# A minibinder against a saccharopine dehydrogenase NADP-binding domain

A tryptophan near the target's N terminus marked one end of the binding site, which ran across hydrophobic strand residues to a helix bearing methionine and isoleucine. The target was a saccharopine dehydrogenase NADP-binding domain-containing protein from Alphaproteobacteria, and the binder was an 84-residue helical miniprotein. All structures and binding effects described here were computed, and none was measured.

Target sequence: MNWEVLVVGGGKIGRMVAVILQNAPEFNVTIADADEKMLAQVAELGIATKKVDVSNEVELLGALDGKNAVLSAAPYFLTPAIATAAKKAGANYFDLTEDVKSTKFVMDLAKDAKSAFMPQCGLAPGAYRIYPPPAANVV

Starting binder sequence: DDDDDDDDEEEEEIAKLKAIFRQGYPTIVRHLGLEAEDEEEIEEYIERLAKLVAKVMKGIPSKRAAKLFFAIMQAVIFFNLLFN

Folding the sequences together gives this model.
């Protein structure tokens, strides 16, 4: 069964994840961003797009409908909104943040979630400190 | 033996991780302050790192979630190669 993956943020990191995932048969990827010019650039790469204002919870939950996973490639201060919506939607949550406060929020949120929460999936700044992503509930 | 297929899959994942780390090695080594004087020491570090990441992936309960984590790691490494 293919996973439907929402990538929040159409910047360089989000695009790279989407391209890599499109080379794998297990995933269908949609990039969400509020910037229509950004989405046009993403669409030129053959990646599905959706215009979403992350600060609008109704829009965000709508974009997560039917999604198995969400990756936040958005600025860290948007983590609370995206992770909260992922929990409500029952989607598995991934992010790239190194911000300790945001990660702590995600860890607390995950304690009673029905889906997995995997903050801090990046390796670049602390490759010699490869920490396991915090364990979360598994379905 | 069915377990042989699982072992082969893990070895393949480790090999893919090593290839990715070799591509980003100059940036990673510089960032970590690693002072490798020969190719054997560098290869030993890459092996250790690949095994550590594979162990993290094995601890992820869903195979699809682990593959998604792997794709995210590839993107981060490539991003650093392009912009560092």
């Amino acid at each position: 069964m293919n996973w439907e993956v929402l990538v929040v943020g159409g910047g360089k990191i989000g695009r790279m994840v989407a391209v890599i995932l499109q080379n794998a048969p297990e995933f269908n990827v949609t990039i969400a961003d509020a910037d229509e010019k950004m989405l046009a650039q993403v669409a030129e790469l053959g990646i599905a797009t959706k215009k979403v204002d992350v600060s609008n919870e109704v829009e965000l939950l709508g974009a997560l409908d039917g999604k198995n996973a969400v990756l936040s490639a958005a600025p860290y201060f948007l983590t609370p909104a995206i992770a909260t919506a992922a929990k409500k939607a029952g989607a598995n949550y991934f992010d790239l943040t190194e911000d300790v406060k945001s990660t702590k929020f995600v860890m607390d949120l995950a304690k009673d979630a029905k889906s997995a929460f995997m903050p801090q999936c990046g390796l670049a700044p602390g490759a010699y400190r490869i920490y396991p992503p915090p364990a979360a509930n598994v379905v | 033996d069915d377990d042989d297929d699982d072992d082969d899959e893990e070895e393949e994942e480790i090999a893919k991780l090593k290839a990715i780390f070799r591509q980003g090695y100059p940036t990673i080594v510089r960032h970590l302050g690693l002072e490798a004087e020969d190719e054997e020491e560098i290869e030993e570090y890459i092996e250790r790192l690949a095994k550590l990441v594979a162990k993290v992936m094995k601890g992820i309960p869903s195979k699809r979630a682990a593959k998604l984590f792997f794709a995210i790691m590839q993107a981060v490494i490539f991003f650093n190669l392009l912009f560092n």

Binder helix 3 supplied most of the starting interface, from target Trp3 to target Lys12. Each variant was compared with the baseline, the best design up to that point. Target residues are labelled as such; all others belong to the binder.

## Helix 1 and the ends of helix 3

Variant 1 combined His31→Lys, Ala36→Pro, Val56→Gly and Arg64→Pro, and the predicted effect on binding was essentially nil. Pro64, in helix 3, stayed against target Trp3 but lacked arginine's hydrogen bond to the backbone of target Met1. The other three positions made little or no contact. The pose shifted, gaining helix 1 contacts and losing others, and the baseline was retained.

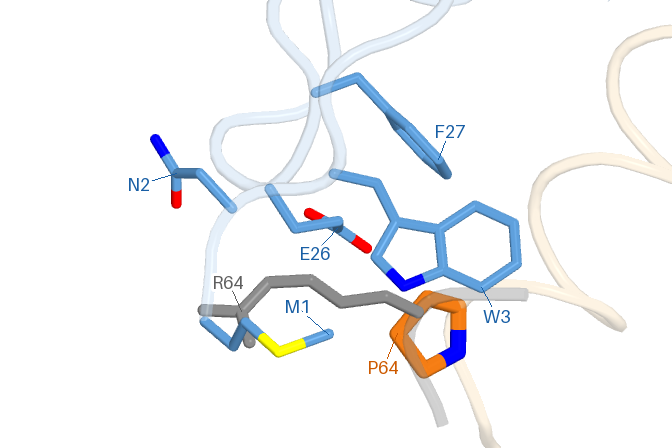
Arg64→Pro near target Met1, Trp3 and Phe27, with the old side chain gray, the new one orange and target residues blue. Throughout, dashed lines are the polar contacts of just the one model drawn; the description keeps to bonds found in a majority of the models.

With Phe21→Met and Leu32→Phe, both in helix 1, the predicted affinity of variant 2 rose sharply. Leu32 had lacked a steady contact, whereas Phe32 lay against target Lys12, Arg15 and Met16 in a shifted pose that also brought Ile28 onto target Met16 and Ile20. Position 21 made no steady contact either way. Recruiting helix 1 probably helped, although neither change was isolated. This became the baseline.

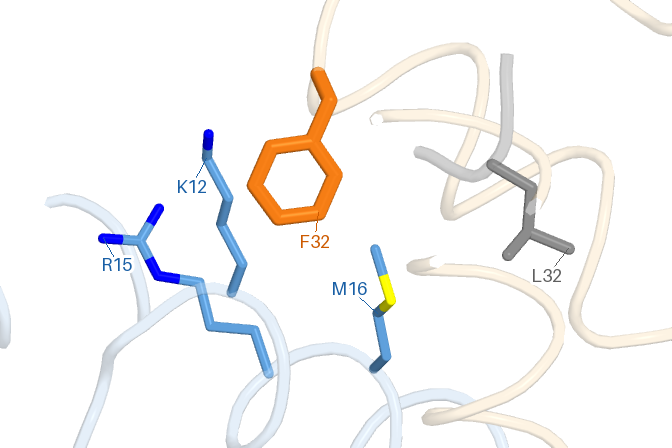
Leu32→Phe beside target Lys12, Arg15 and Met16, with the old binder superimposed on the new pose.

Relative to that baseline, Ile28→Val, Val56→Gly, Arg64→Pro and Phe79→His (variant 3) were predicted to disfavor complex formation. Val28 kept only target Ile20, Pro64 lost target Met1 and Phe27, and His79 lost target Lys12. Gly56, in helix 2, gave up valine's packing on target Pro125 and Tyr128 and a backbone hydrogen bond to the latter. The thinner interface may explain the loss, and the set was discarded.

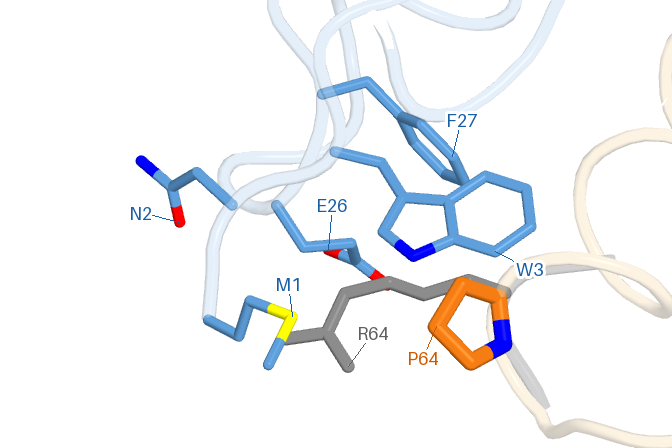
Arg64→Pro with target Met1, Trp3, Glu26 and Phe27.

Variant 4, carrying His31→Lys alone, bound better than the baseline in the model. Histidine had hydrogen-bonded to target Arg15 and rested on target Leu45. Lysine instead laid its chain on target Val19 and hydrogen-bonded to the backbone of target Leu45, which Phe32 now also reached. A long, flexible donor apparently suited this edge in the current pose, although it had brought no net gain within variant 1. It was carried forward.

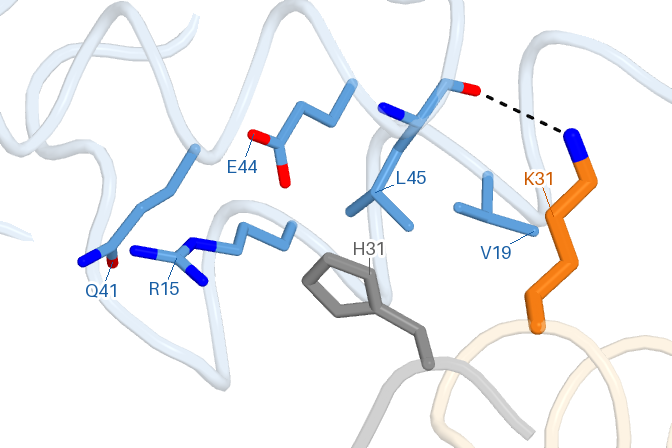
His31→Lys among target Arg15, Val19 and Leu45.

Variant 5, with Phe32→Leu and Arg64→Pro, was predicted to be about as effective a binder as the baseline. Leu32 held target Met16 and Val19 but released target Arg15 and Leu45. Pro64 again lost target Met1, while Lys31 gained a hydrogen bond to target Gln22. An aromatic ring at position 32 thus seemed dispensable in this setting. The baseline stood.

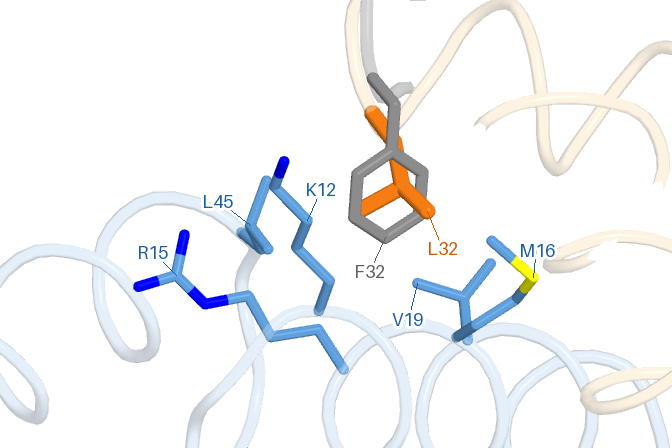
Phe32→Leu facing target Arg15, Met16, Val19 and Leu45.

## The target helix and its neighboring strands

For Lys31→Ala, Lys67→Arg and Gln74→Met (variant 6), the prediction was a large loss of binding. Ala31 lost target Val19 and the backbone hydrogen bond, and neighboring Phe32 left target Leu45. In helix 3, Arg67 preserved the salt bridge to target Glu26, while Met74 only grazed target Ile20, on which glutamine had rested. Truncating Lys31 was a plausible contributor, given variant 4. None of these changes was kept.

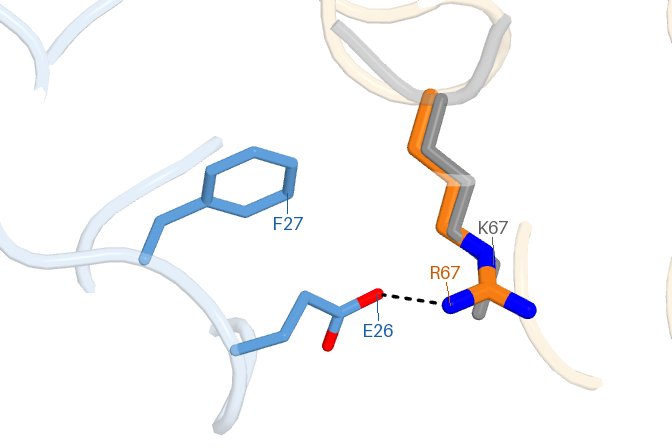
Lys67→Arg next to target Glu26 and Phe27.

Variant 7 introduced Gly24→Asp, Ile28→Val, Leu68→Ile and Phe79→His, and predicted affinity went up. Asp24 hydrogen-bonded to target Asn23, where glycine had made no steady contact, and Thr27 formed a hydrogen bond there too. The other changes trimmed contacts: Val28 lost target Val19, His79 lost target Lys12, and Ile68 lost target Val5 and Leu21 while keeping target Trp3, Phe27 and Phe94. The new polar bonds may have outweighed these losses. All four changes entered the baseline.

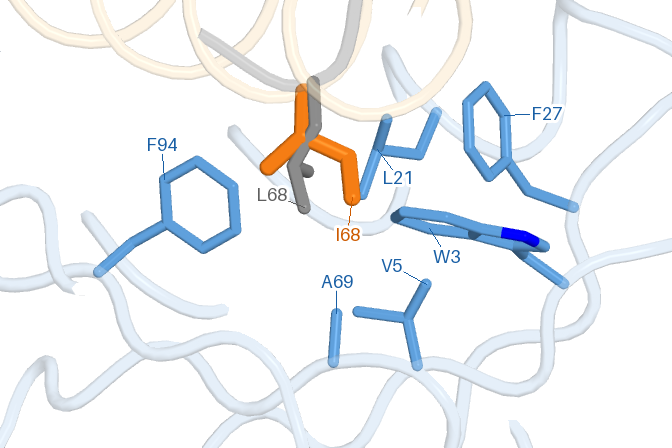
Leu68→Ile among target Trp3, Val5, Leu21, Phe27 and Phe94.

Against this baseline, Val28→Ala (variant 8) was predicted to disfavor complex formation strongly. Valine had covered target Met16 and Ile20, but alanine held neither. Thr27 also lost target Asn23, and His79 lost target Met16. A branched hydrophobic side chain here seemed to seat helix 1 and support the surrounding contacts, and valine was retained.

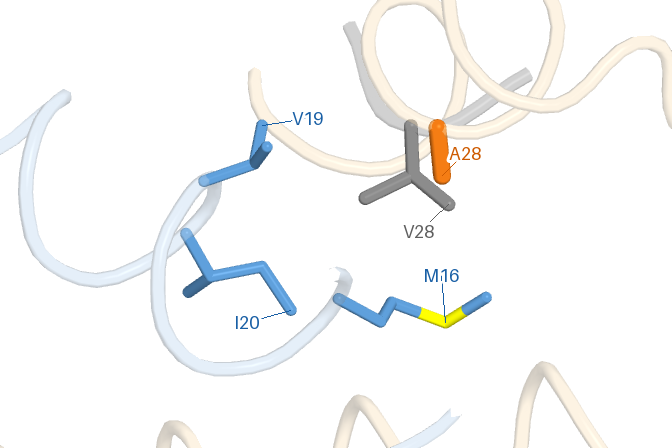
Val28→Ala opposite target Met16, Val19 and Ile20.

Variant 9, containing Val28→His, Pro61→Met, Ile68→Tyr and Met73→His, was computed to bind far worse. No reliable pose emerged, so its contacts could not be read. The original residues had touched, respectively, target Met16 and Ile20, target Val139, the aromatic cluster around target Trp3, and target Gly122. Bulkier, more polar rings may have fitted poorly at positions 28 and 68. The variant was dropped.

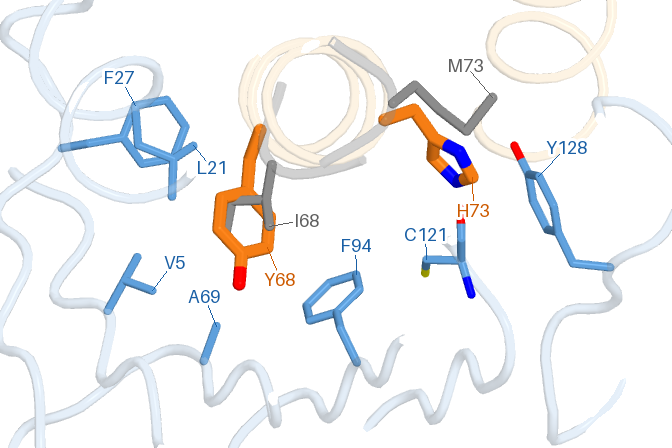
Ile68→Tyr and Met73→His with target Leu21, Phe27, Phe94 and Cys121.

With Ile68→Lys, Phe69→Met and Ile72→Glu, variant 10 was a much weaker predicted binder. Its placement was also uncertain. In the baseline, Phe69 lay on target Met118 and Cys121, and Ile72 sat among target Val17, Leu71, Phe94, Leu96 and Cys121. Burying charges at positions 68 and 72 would probably carry a high desolvation cost. The baseline was unchanged.

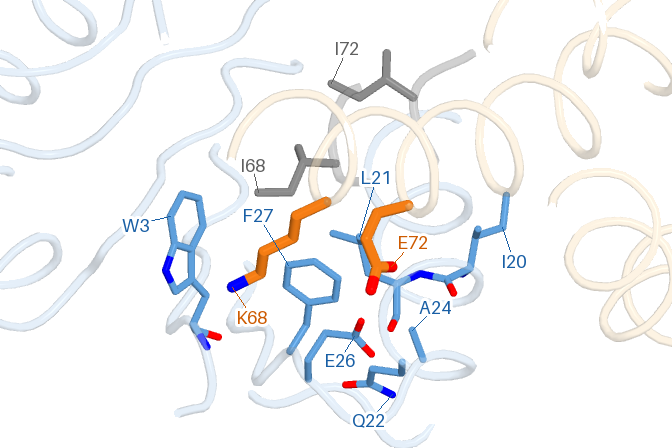
Ile72→Glu and Ile68→Lys near target Trp3, Ile20, Leu21 and Phe27, with the variant superimposed on the earlier design's pose.

The modelled effect of Phe32→Val (variant 11) was a loss of binding. Phenylalanine had spanned target Arg15, Met16, Val19 and Leu45, whereas valine reached only target Met16. Lys31 also lost its hydrogen bond to target Leu45. Since leucine had been tolerated, valine was probably too short for this patch, and it was not adopted.

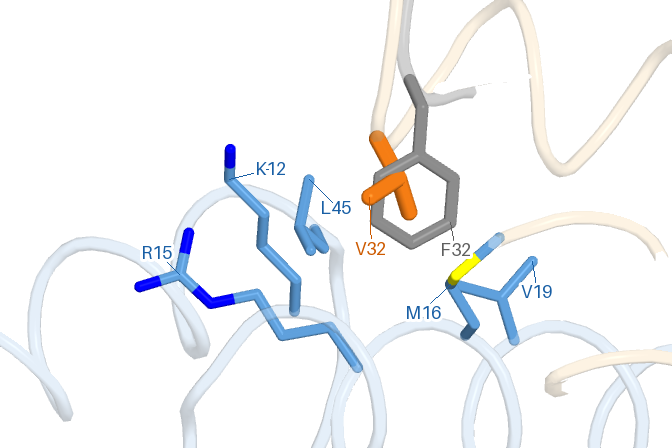
Phe32→Val beside target Arg15, Met16, Val19 and Leu45.

For Ala75→Met and Phe78→Met in helix 3 (variant 12), predicted affinity went down. Met75 added target Ile13 and Leu96 to alanine's contacts with target Met16 and Val17, while Met78 remained on target Ile20. However, Ile72 lost target Val17 and His79 lost target Met16. Extra bulk at position 75 may have displaced these neighbors, although it was not tested alone. Both changes were rejected.

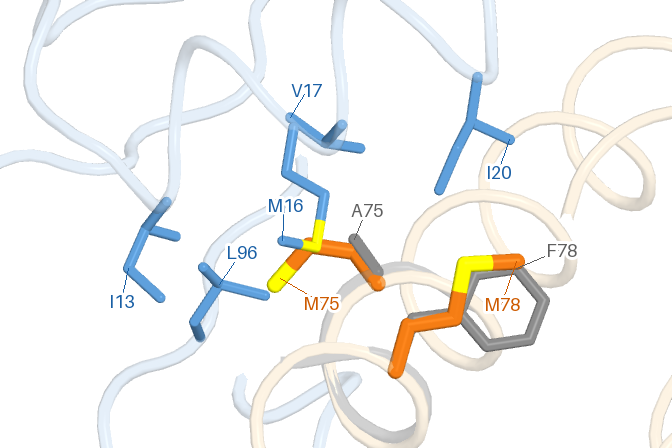
Ala75→Met and Phe78→Met with target Ile13, Met16, Val17, Ile20 and Leu96.

## The rim of the site and the adjoining loops

Compared with the baseline, Arg64→Thr, Lys67→Gln and Asn80→Thr (variant 13) strongly disfavored complex formation in the prediction. No dependable pose was obtained. Threonine lacks the reach that took Arg64 to target Met1, and neutral glutamine cannot replace the salt bridge from Lys67 to target Glu26. Asn80 had only brushed target Pro125. The cause remained unresolved, and the set was discarded.

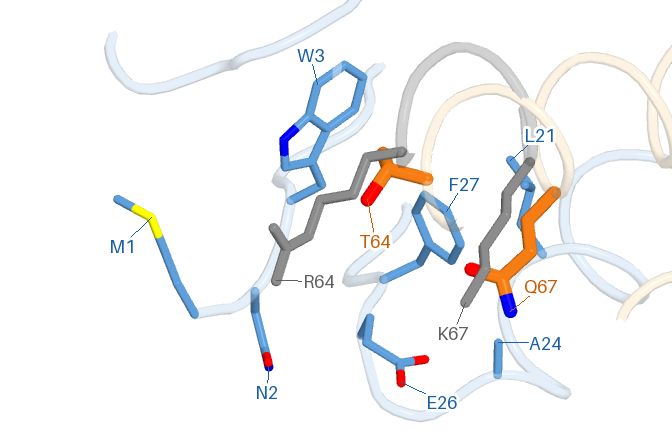
Arg64→Thr and Lys67→Gln near target Met1, Trp3, Glu26 and Phe27.

Variant 14, with Leu49→Phe, Lys67→His and Phe69→Tyr, was predicted to bind about as well as the baseline. In helix 2, Phe49 settled on target Ile130, where leucine had only skimmed target Tyr128. Tyr69 kept phenylalanine's partners. His67 stayed on target Phe27 but gave up the salt bridge, which therefore appeared nonessential, unless the new packing compensated. The baseline was kept.

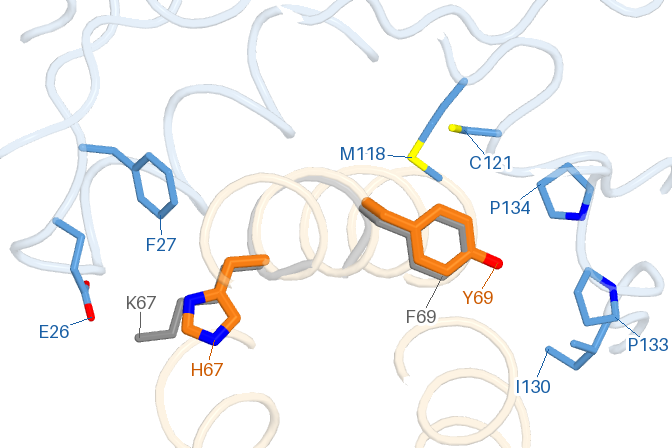
Phe69→Tyr and Lys67→His with target Glu26, Phe27, Met118 and Cys121.

Carrying Glu12→Lys, Ile20→Lys and Arg64→Pro, variant 15 was a stronger predicted binder. Position 12, in helix 1, made no steady contact before or after, and Lys20 came only lightly against target Ile20, Asn23 and Ala24. Pro64 retained target Trp3 and Phe27 without the hydrogen bond to target Met1. These contacts did not explain the gain. Proline often suits the start of a helix, but earlier variants containing it had not improved; the lysines may have helped by reducing the binder's negative charge. All three were carried forward.

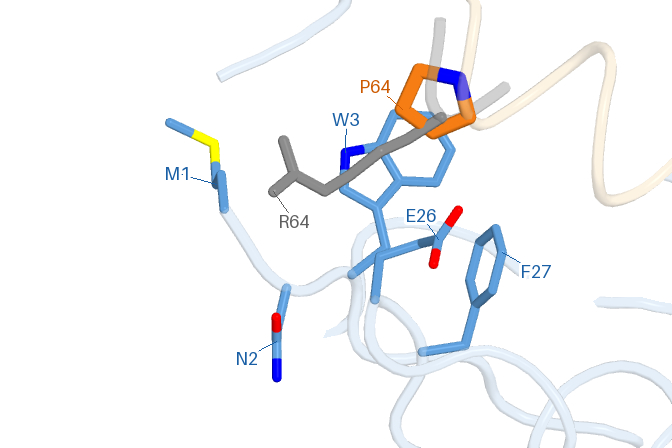
Arg64→Pro alongside target Met1, Trp3, Glu26 and Phe27.

Ser62→Glu (variant 16), in the loop before helix 3, gave a predicted loss of binding. Serine had lightly touched target Trp3, glutamate made no steady contact, and Ile60 came away from target Met118. The larger, charged side chain may have disturbed the loop, so serine stayed.

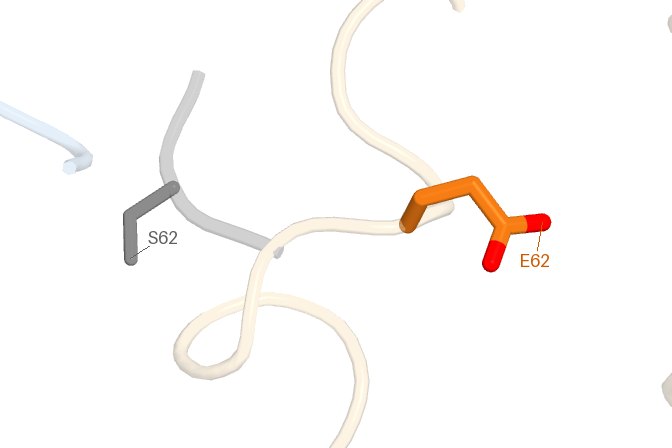
Ser62→Glu, with the old binder superimposed on the new pose and no target residue near enough to be drawn.

With Phe32→Leu and Met73→Lys (variant 17), predicted affinity was roughly flat. Leu32 kept target Met16 and Leu45 but lost target Arg15 and Val19, and Lys31 lost its backbone hydrogen bond. Lys73 exchanged methionine's packing on target Gly122 for hydrogen bonds to the backbone of target Cys121 and Leu123. The effects may have been small or offsetting, and neither change was kept.

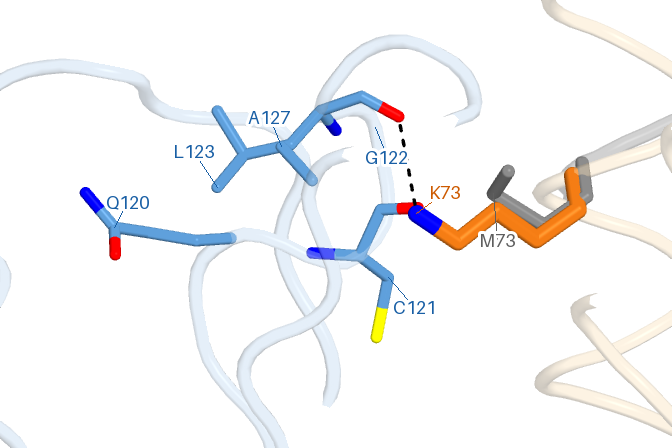
Met73→Lys at the loop containing target Cys121, Gly122 and Leu123.

On its own, Phe69→Tyr (variant 18) was predicted to leave complex formation essentially unaffected. Both rings lay on target Met118 and Cys121, suggesting that the hydroxyl was accommodated but added little. Phenylalanine was retained.

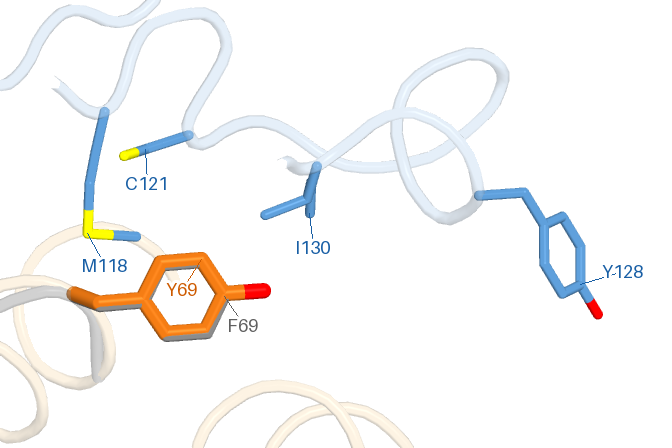
Phe69→Tyr against target Met118 and Cys121.

Variant 19, with Gly59→His at the end of helix 2, bound about as well as the baseline in the model. Glycine had no steady partner and histidine merely grazed target Ile130, probably too lightly to matter. The change was not adopted.

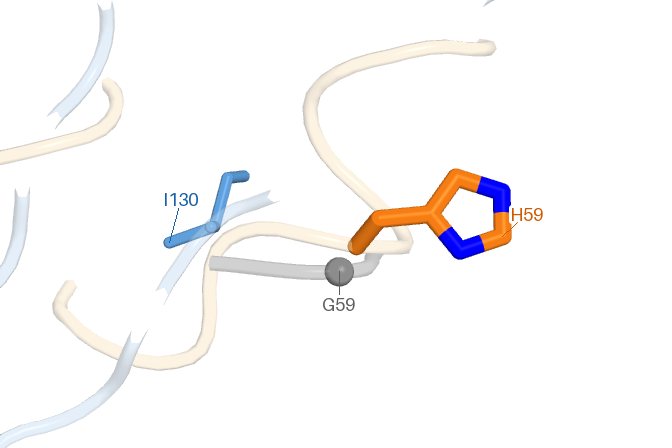
Gly59→His near target Ile130.

## The assembled interface

Variant 15 was the best design overall, with a confidently modelled interface and far better predicted binding than the starting design. It carried Glu12→Lys, Ile20→Lys, Phe21→Met, Gly24→Asp, Ile28→Val, His31→Lys, Leu32→Phe, Arg64→Pro, Leu68→Ile and Phe79→His.

Final binder sequence: DDDDDDDDEEEKEIAKLKAKMRQDYPTVVRKFGLEAEDEEEIEEYIERLAKLVAKVMKGIPSKPAAKIFFAIMQAVIFHNLLFN

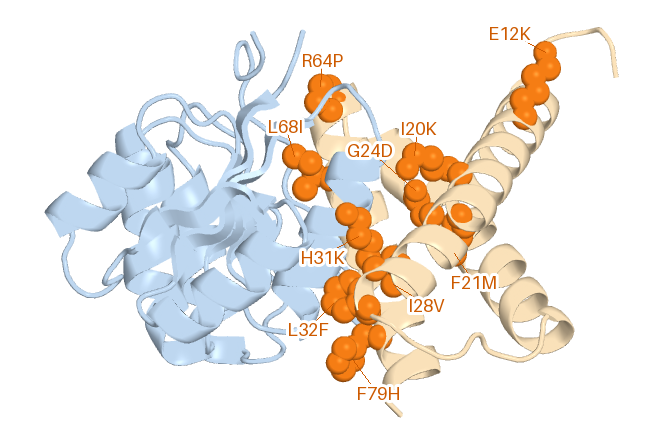
The final complex, with the target pale blue, the binder pale orange and side chains that differ from the start shown as orange spheres.

The predictions favored a hydrophobic face on helix 3, with aliphatic residues at 68 and 72 against target Trp3, Phe27, Phe94 and Val17, and phenylalanine or tyrosine at 69 over target Met118 and Cys121. Alanine remained at 75, while proline at 64 and histidine at 79 were accommodated at either end.

They also favored engaging helix 1: valine or isoleucine at 28 on target Met16 and Ile20, lysine at 31 reaching the backbone of target Leu45, and phenylalanine or leucine at 32. Hydrogen bonds from Asp24 and Thr27 to target Asn23 accompanied a predicted gain.

Single changes argued against alanine at 28, valine at 32 and glutamate at 62. Combined changes argued, less conclusively, against charges at 68 and 72, polar rings at 28 and 68, added bulk at 75 and shortening Lys31. Extra contacts alone did not ensure better predicted binding, particularly when neighboring residues lost theirs.